Fitting a nanobody to a bacterial methyltransferase

On a methyltransferase from Paraglaciecola chathamensis, a largely hydrophobic patch of strands and loops lies beside a helix bearing charged side chains. This is the surface our nanobody covers. The structures and binding effects described here all come from computation, and none is measured.

Target sequence: MKSRGSGVHRLRENHFSICDWDNVDEDVWEQHMLELAEELFEKVKTGGAVVVFMAIIKVQTLKKIFEKAGFYYKTTGIWHKKNPMPRNMNLTFINSTESWLYFTKGKPSGTFNNDGKAIHDYFETGLTPKSEKAFGKHPTQKPLKLMSHLVSLLSNKGDVVCDPFCGSGTSLLAAKNLGRNYVGFDLNEEYLSITQKRLG

Starting nanobody, numbered sequentially along its chain: QVQLQESGGGLVQAGGSLRLSCAASGSTSNIFYVDWDRQAPGKQRELVATIFHLGYTEYADSVKGRFTISRDNAKNTVYLQMNSLKPEDTAVYYCNALKFLSEYRPVKYWGQGTQVTVSS

A model of the two together, with the target as the first chain:
Amino acid sequence: MKSRGSGVHRLRENHFSICDWDNVDEDVWEQHMLELAEELFEKVKTGGAVVVFMAIIKVQTLKKIFEKAGFYYKTTGIWHKKNPMPRNMNLTFINSTESWLYFTKGKPSGTFNNDGKAIHDYFETGLTPKSEKAFGKHPTQKPLKLMSHLVSLLSNKGDVVCDPFCGSGTSLLAAKNLGRNYVGFDLNEEYLSITQKRLG
Amino acid sequence: QVQLQESGGGLVQAGGSLRLSCAASGSTSNIFYVDWDRQAPGKQRELVATIFHLGYTEYADSVKGRFTISRDNAKNTVYLQMNSLKPEDTAVYYCNALKFLSEYRPVKYWGQGTQVTVSS
């Protein structure tokens, strides 16, 4: 049982996909996300953390949605990918960043294991190492280094890390390696199979 | 659509045991978790126990060590074993399931409830 809640929740940026969101009623997406946020609110313990990765264009909207569900917004941070795919390099800027929103439940302060050091709202990584893909491929797998950074800061040993969009399971592996309990789910059964193999 | 049917409630003396069943039928794929909740007359509904998709369980502090949630996948049934029952456990017990539809839309399904009465 989560007695002092912290959770790292990674929402897939867009189950409607980024390329499809202009073709999807924004009000429908917002209602869907509110319903999800309300269910997450019931499961996150007071003082628990929620982290949501999301495109920067949707950050303000998601902030309002999660606040409506009852979460305290703390900040938005950036994950910078040093070696992004050079798609459309002659047409526009290379997409090299993802945003993450940080919320807490029930009060504005939660676990923050910074060891007295200033921690910036910016984290940079290279490519996800091949060793992290040994059990299968996932199109948006995040590096273990990134997830370990967030899990270590925002939770304590024995806390529960919950990721209902676990994909290939990086957040859950980070939790396992750091002595947290973990709960995962993904609609894609192949991704769940990768996750289970990675967790051993 | 998922239909949930509770059974196993009844009247029991303090210190006794009951086993509740929550049988699921219909489109039961993609259920992320199943909860047992309870609601005593005049009180707010409270969470009692949760079992998640891959088997992780959580319990309310008031029932830890006395209640056990479990699942039989072959029967699509979730159980709540309730031991060392106390009069304060008297309530209507509900199971509910959170299912993700396509595109991760969450839908929650509720059973009708089963009465548990614990006499002193």

The nanobody's Phe32, in CDR1, and Phe100, in CDR3, rest on the hydrophobic patch, while its Asp35, Arg105 and Lys108 pair with charges on the helix. Each step makes substitutions in the template, the best design so far.

What happens on changing glutamate 58 to phenylalanine and arginine 105 to glutamine? Predicted affinity is about the same, and the template stays. Position 58, in CDR2, loses its contact with target Met1. In CDR3, Gln105 still lies against target His32 but gives up the salt bridge to Glu35, which suggests that this charge pair is dispensable.

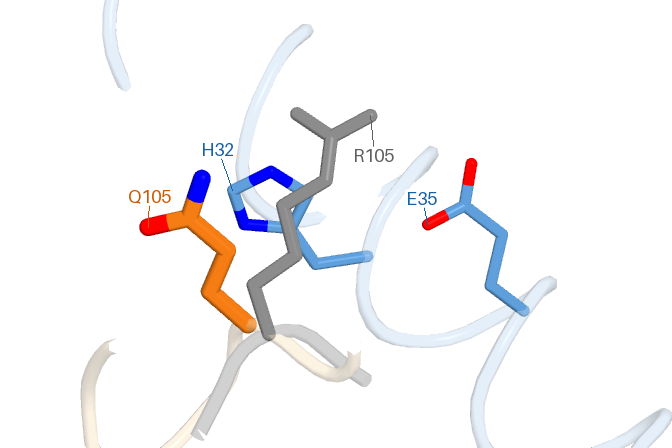
Arginine 105 to glutamine beside target His32 and Glu35, with the old side chain gray, the new one orange and target residues blue. Throughout, dashed lines are the polar contacts of just the one model drawn; the text goes by what most predictions agree on, which may be fewer bonds.

How about phenylalanine 32 to leucine with tyrosine 59 to phenylalanine? The variant ranks far lower and cannot be placed reliably on the target. Phe32 sits against target Cys162, Pro164, Val183 and Phe185, whereas Tyr59 in CDR2 makes no lasting contact. The lost ring at 32 is the likelier cause, though the pair does not isolate it.

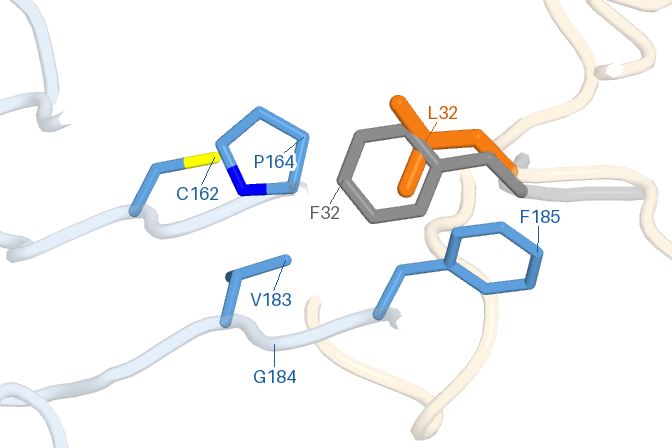
Phenylalanine 32 to leucine among target Cys162, Pro164, Val183 and Phe185.

What follows from leucine 98 to arginine and leucine 101 to alanine, both in CDR3? Predicted affinity decreases sharply, leaving no trustworthy complex. In the template, Leu98 leans on target Glu39 and Leu101 only grazes Leu187. Arginine might seem a natural partner for glutamate, but a salt bridge needs suitable room and geometry as well as opposite charges.

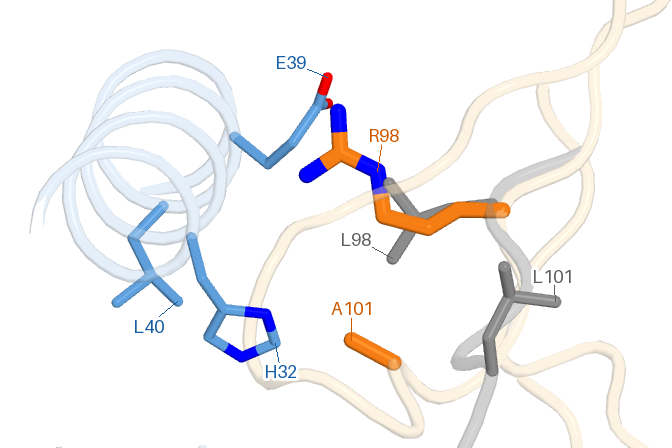
Leucine 98 to arginine and leucine 101 to alanine, overlaid on the template's pose near target His32, Glu39 and Leu40.

And threonine 50 to lysine with leucine 98 to histidine? The predicted effect is strongly negative, and the binding position becomes uncertain. Thr50, in CDR2, hydrogen bonds to target Lys43, so a lysine here could set two positive charges side by side. Disturbing Leu98's contact with target Glu39 may add to the cost.

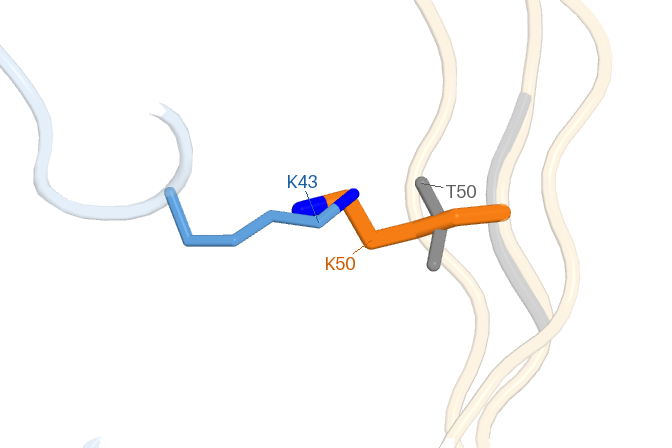
Threonine 50 to lysine, overlaid on the template's pose beside target Lys43.

What if phenylalanine 32 to leucine is paired with tyrosine 104 to leucine? This is a much poorer predicted binder, with no dependable placement. Two rings leave the hydrophobic patch, since Tyr104 in CDR3 normally touches target Phe165 and Leu187. Leucine is also nonpolar, but may lack the breadth to cover the same surface.

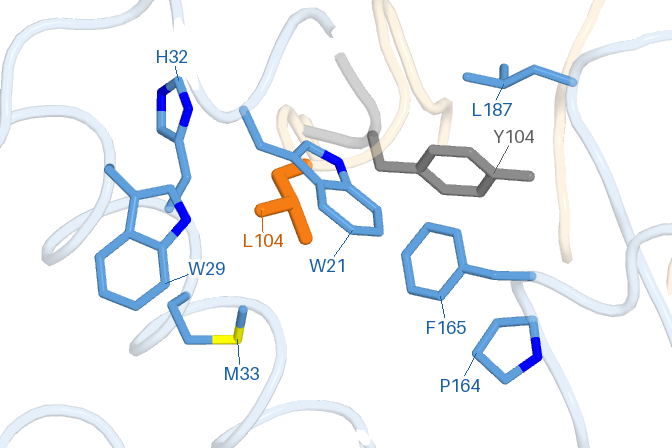
Tyrosine 104 to leucine, with target Trp29, Met33, Phe165 and Leu187.

Where do histidine 53 to phenylalanine and arginine 105 to histidine lead? The pair is computed to be highly unfavorable. The template's His53, in CDR2, meets target Phe185, and its Arg105 meets target His32 and Glu35. Both new rings look chemically plausible there, and without a credible model of the variant the contacts do not explain the loss.

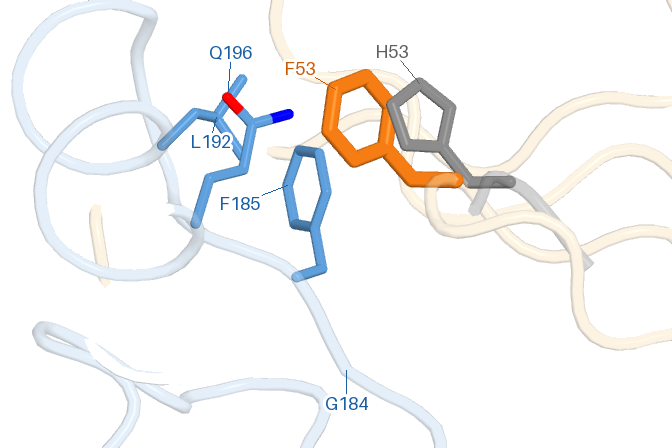
Histidine 53 to phenylalanine near target Phe185, Leu192 and Gln196.

How does CDR3 take tyrosine 104 to asparagine and arginine 105 to phenylalanine? The design ranks much lower, and its orientation is unresolved. A small polar amide replaces the ring against target Phe165 and Leu187, and the charge facing Glu35 disappears. Since glutamine at 105 is tolerated in the first step, lost charge alone seems an unlikely explanation.

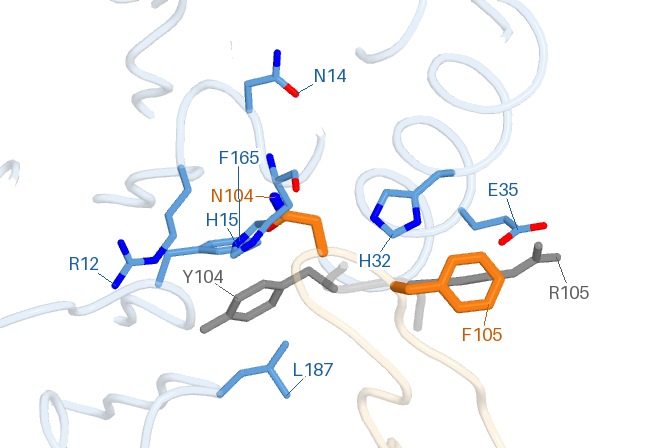
Tyrosine 104 to asparagine and arginine 105 to phenylalanine, overlaid on the template's pose near target His32, Glu35, Phe165 and Leu187.

What about leucine 98 to proline with tyrosine 104 to leucine? Predicted affinity decreases steeply, and no clear binding arrangement emerges. The substitutions alter side chains that touch target Glu39, Phe165 and Leu187. Proline also restricts the backbone and removes an amide hydrogen, which could distort the base of CDR3.

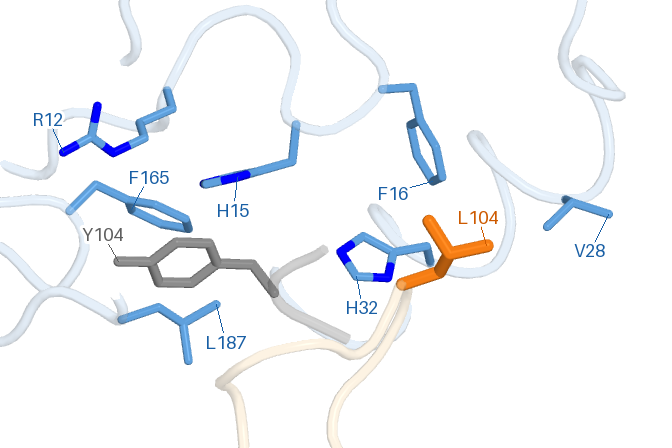
Tyrosine 104 to leucine, overlaid on the template's pose near target His32, Phe165 and Leu187.

What comes of threonine 50 to tryptophan and proline 106 to tyrosine? The result is a far poorer predicted binder that finds no convincing fit. Thr50's hydroxyl, the partner of target Lys43, is gone, and a large ring replaces the compact CDR3 proline lying along target Glu35, Leu36 and Glu39. Crowding at either site is possible.

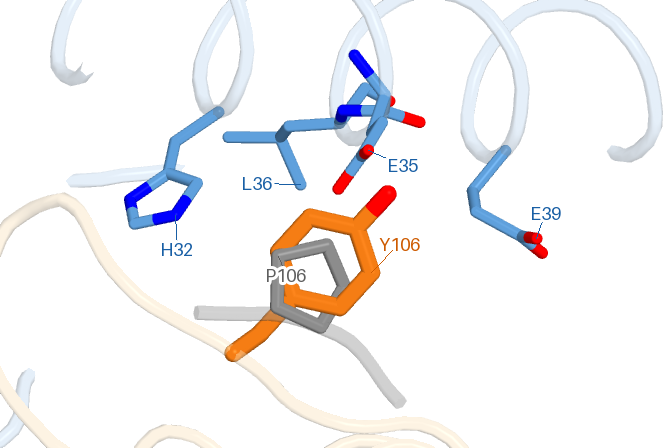
Proline 106 to tyrosine beside target His32, Glu35, Leu36 and Glu39.

How about tyrosine 104 to tryptophan with proline 106 to isoleucine? Predicted affinity increases, and this design becomes the template. Where tyrosine touches target Phe165 and Leu187, tryptophan instead reaches Val24, Trp29, His32 and Met33. Ile106 keeps proline's target neighbors, Glu35, Leu36 and Glu39. The broad indole may bury more nonpolar surface, and removing proline may let the loop adjust, but their contributions cannot be separated.

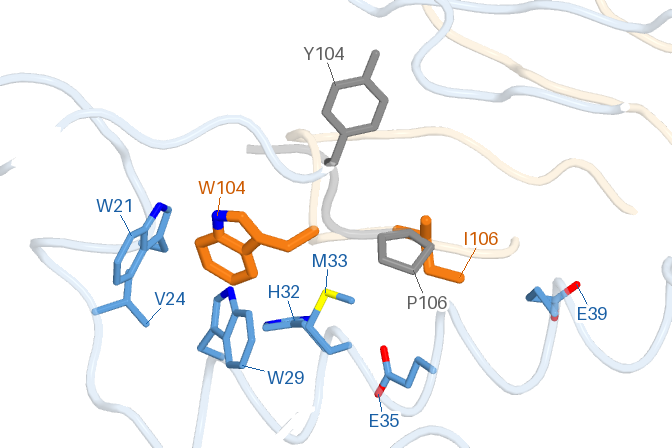
Tyrosine 104 to tryptophan and proline 106 to isoleucine near target Trp29, Met33, Glu35 and Glu39, with the earlier binder overlaid on the variant's pose.

What do phenylalanine 52 to tyrosine and glutamate 103 to valine do? The variant ranks higher, and both substitutions join the template. Their partners are unchanged: target Val183 for position 52 in CDR2, and target Phe165 for 103 in CDR3. Valine plausibly suits that aromatic neighbor better than a carboxylate does, though the tyrosine may contribute too. Elsewhere, the binder's Tyr33 settles against target Glu39, and its Asp35 comes close to that same negative charge.

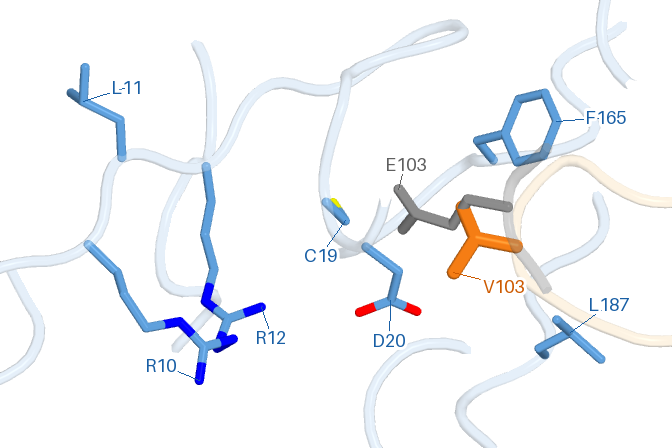
Glutamate 103 to valine, with target Leu11, Arg12, Phe165 and Leu187.

What is the effect of tyrosine 33 to isoleucine and threonine 50 to isoleucine? The predicted effect is negative. In CDR1, Ile33 still touches target Lys43 but cannot hydrogen bond to Glu39. Ile50 loses the hydrogen bond to target Lys43 and scarcely reaches it, while the binder's Lys108 now lies near that lysine. This charged part of the helix seems to need some polar partners.

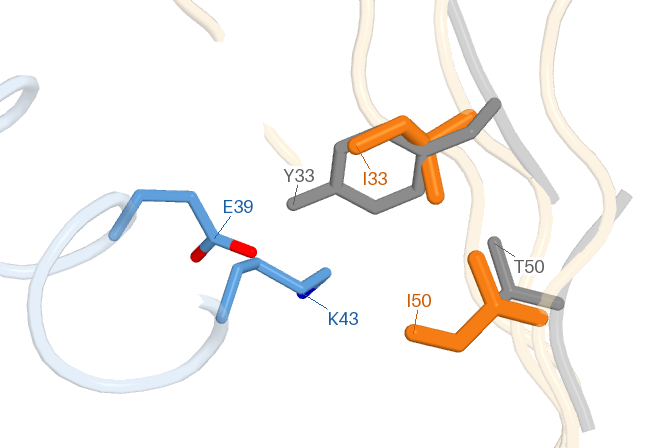
Tyrosine 33 to isoleucine and threonine 50 to isoleucine beside target Glu39 and Lys43.

And phenylalanine 32 to aspartate with tyrosine 33 to phenylalanine? This step is computed to be very unfavorable. Asp32 retains target Phe185 but loses Cys162, Pro164 and Val183, while Phe33 keeps target Lys43 and loses Glu39. A new contact between binder Leu54 and target Gly184 does not compensate. Placing a short, charged side chain on a hydrophobic patch is probably the larger penalty.

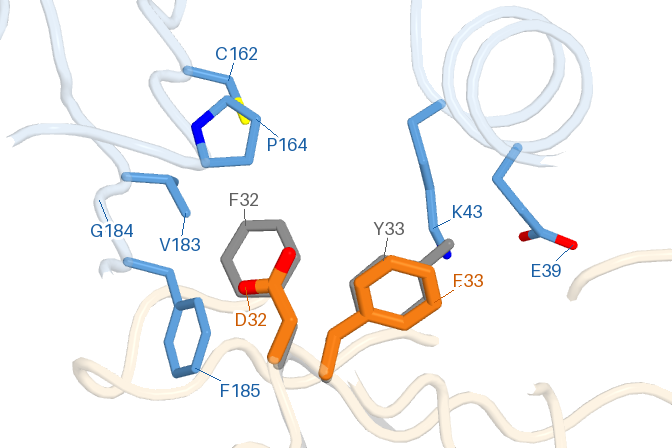
Phenylalanine 32 to aspartate and tyrosine 33 to phenylalanine, with target Glu39, Lys43, Pro164, Val183 and Phe185.

How do aspartate 35 to glutamate and threonine 50 to glutamate fare? The design ranks far lower, even though both glutamates form salt bridges with target Lys43. The binder's Tyr33 and Lys108 lose their packing against target Glu39, while its Leu54 and Trp104 pick up target Gly184 and Leu11. Clustered acids may repel each other and be costly to strip of water, so an extra salt bridge need not be a gain.

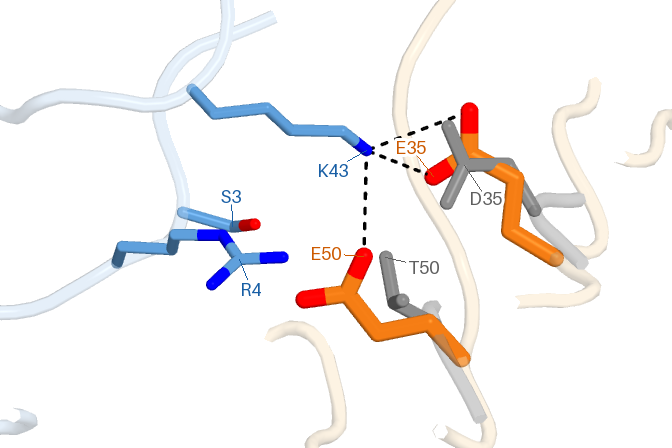
Aspartate 35 to glutamate and threonine 50 to glutamate near target Ser3, Arg4 and Lys43.

What happens with leucine 98 to histidine and phenylalanine 100 to isoleucine? Predicted affinity decreases. His98 and Tyr52 gain hydrogen bonds to target Glu39 and Lys43, respectively, and Ile100 keeps most of the ring's neighbors. However, it no longer reaches target Leu36, and binder Val103 parts from target Phe165. The lost nonpolar packing may outweigh the new bonds.

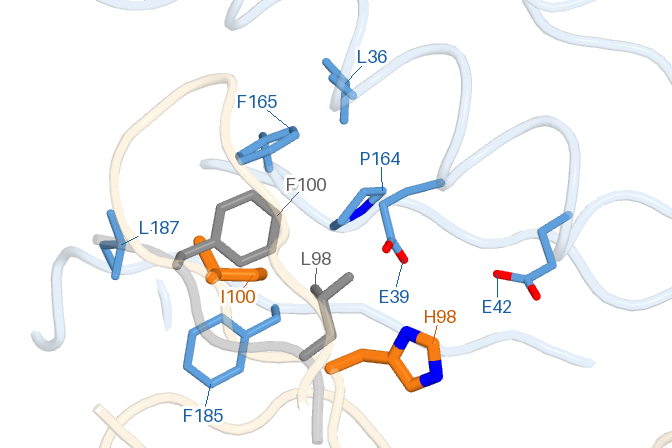
Leucine 98 to histidine and phenylalanine 100 to isoleucine among target Leu36, Glu39, Phe165 and Phe185.

What about tyrosine 33 to phenylalanine with tryptophan 104 to phenylalanine? The predicted effect is roughly neutral, so the template is kept. Phe33 loses the hydrogen bond to target Glu39 but stays against Lys43. Phe104 touches target Trp21, Met33 and Phe165, where the template's tryptophan touches Trp29 and Met33. Unless the two effects cancel, both sites accept another aromatic ring, which points to Asp32 as the main problem in the earlier pairing with Phe33.

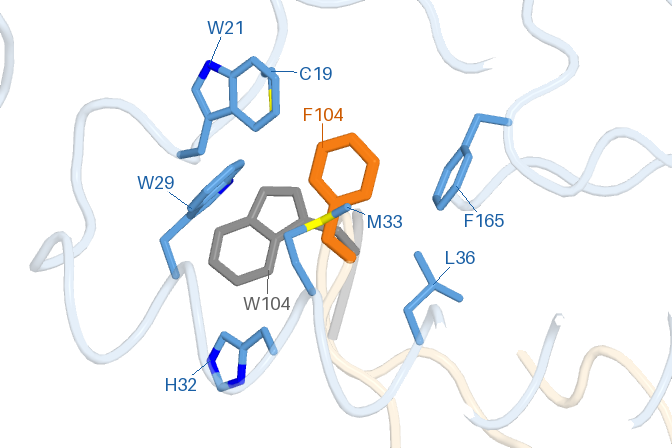
Tryptophan 104 to phenylalanine among target Trp21, Trp29, Met33 and Phe165.

Where do tryptophan 104 to threonine and arginine 105 to threonine leave the design? It is a poorer predicted binder. Thr104 holds on to target Met33 but loses Trp29, while Thr105 keeps arginine's contact with target His32 and adds a hydrogen bond to it. That bond apparently cannot make up for the missing ring.

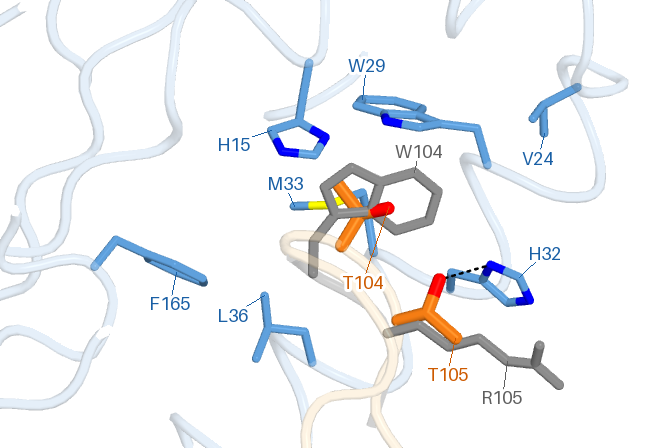
Tryptophan 104 to threonine and arginine 105 to threonine near target Trp29, His32 and Met33.

The best design overall carries phenylalanine 52 to tyrosine, glutamate 103 to valine, tyrosine 104 to tryptophan and proline 106 to isoleucine. It ranks far higher than the starting nanobody, and its interface is predicted with confidence.

Final sequence: QVQLQESGGGLVQAGGSLRLSCAASGSTSNIFYVDWDRQAPGKQRELVATIYHLGYTEYADSVKGRFTISRDNAKNTVYLQMNSLKPEDTAVYYCNALKFLSVWRIVKYWGQGTQVTVSS

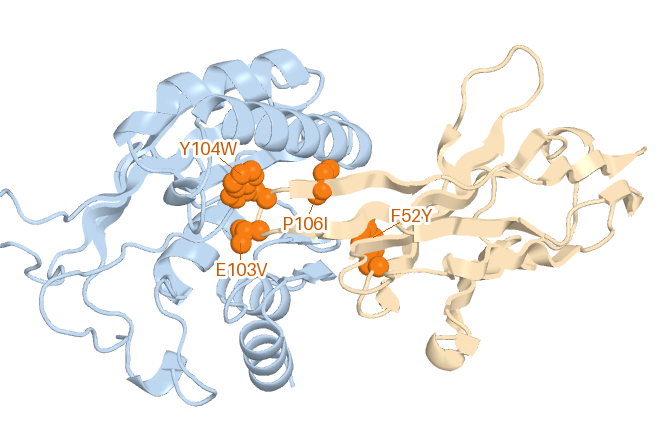
The whole final complex, with the target pale blue, the binder pale orange and side chains that differ from the start as orange spheres.

What does this target want from a binder? With the caution that every substitution comes in a pair, the predictions favor broad nonpolar coverage. The binder's Phe32 and Phe100 cover the patch around target Pro164 and Phe185, flanked by Tyr52 on target Val183 and Val103 on target Phe165. Position 104 does best with an aromatic ring, tryptophan or phenylalanine, reaching target Met33, in company with Ile106 along the helix.

At the charged edge, the predictions favor keeping the binder's Asp35 and small, polar Thr50 facing target Lys43, and its Leu98 and Lys108 facing target Glu39. The hydroxyl of binder Tyr33 and the charge of Arg105 appear more negotiable. The predictions disfavor designs that trade the rings at 32, 100 or 104 for smaller nonaromatic side chains, put bulk or charge at 50, or replace Leu98, even when a new hydrogen bond or salt bridge comes with the change.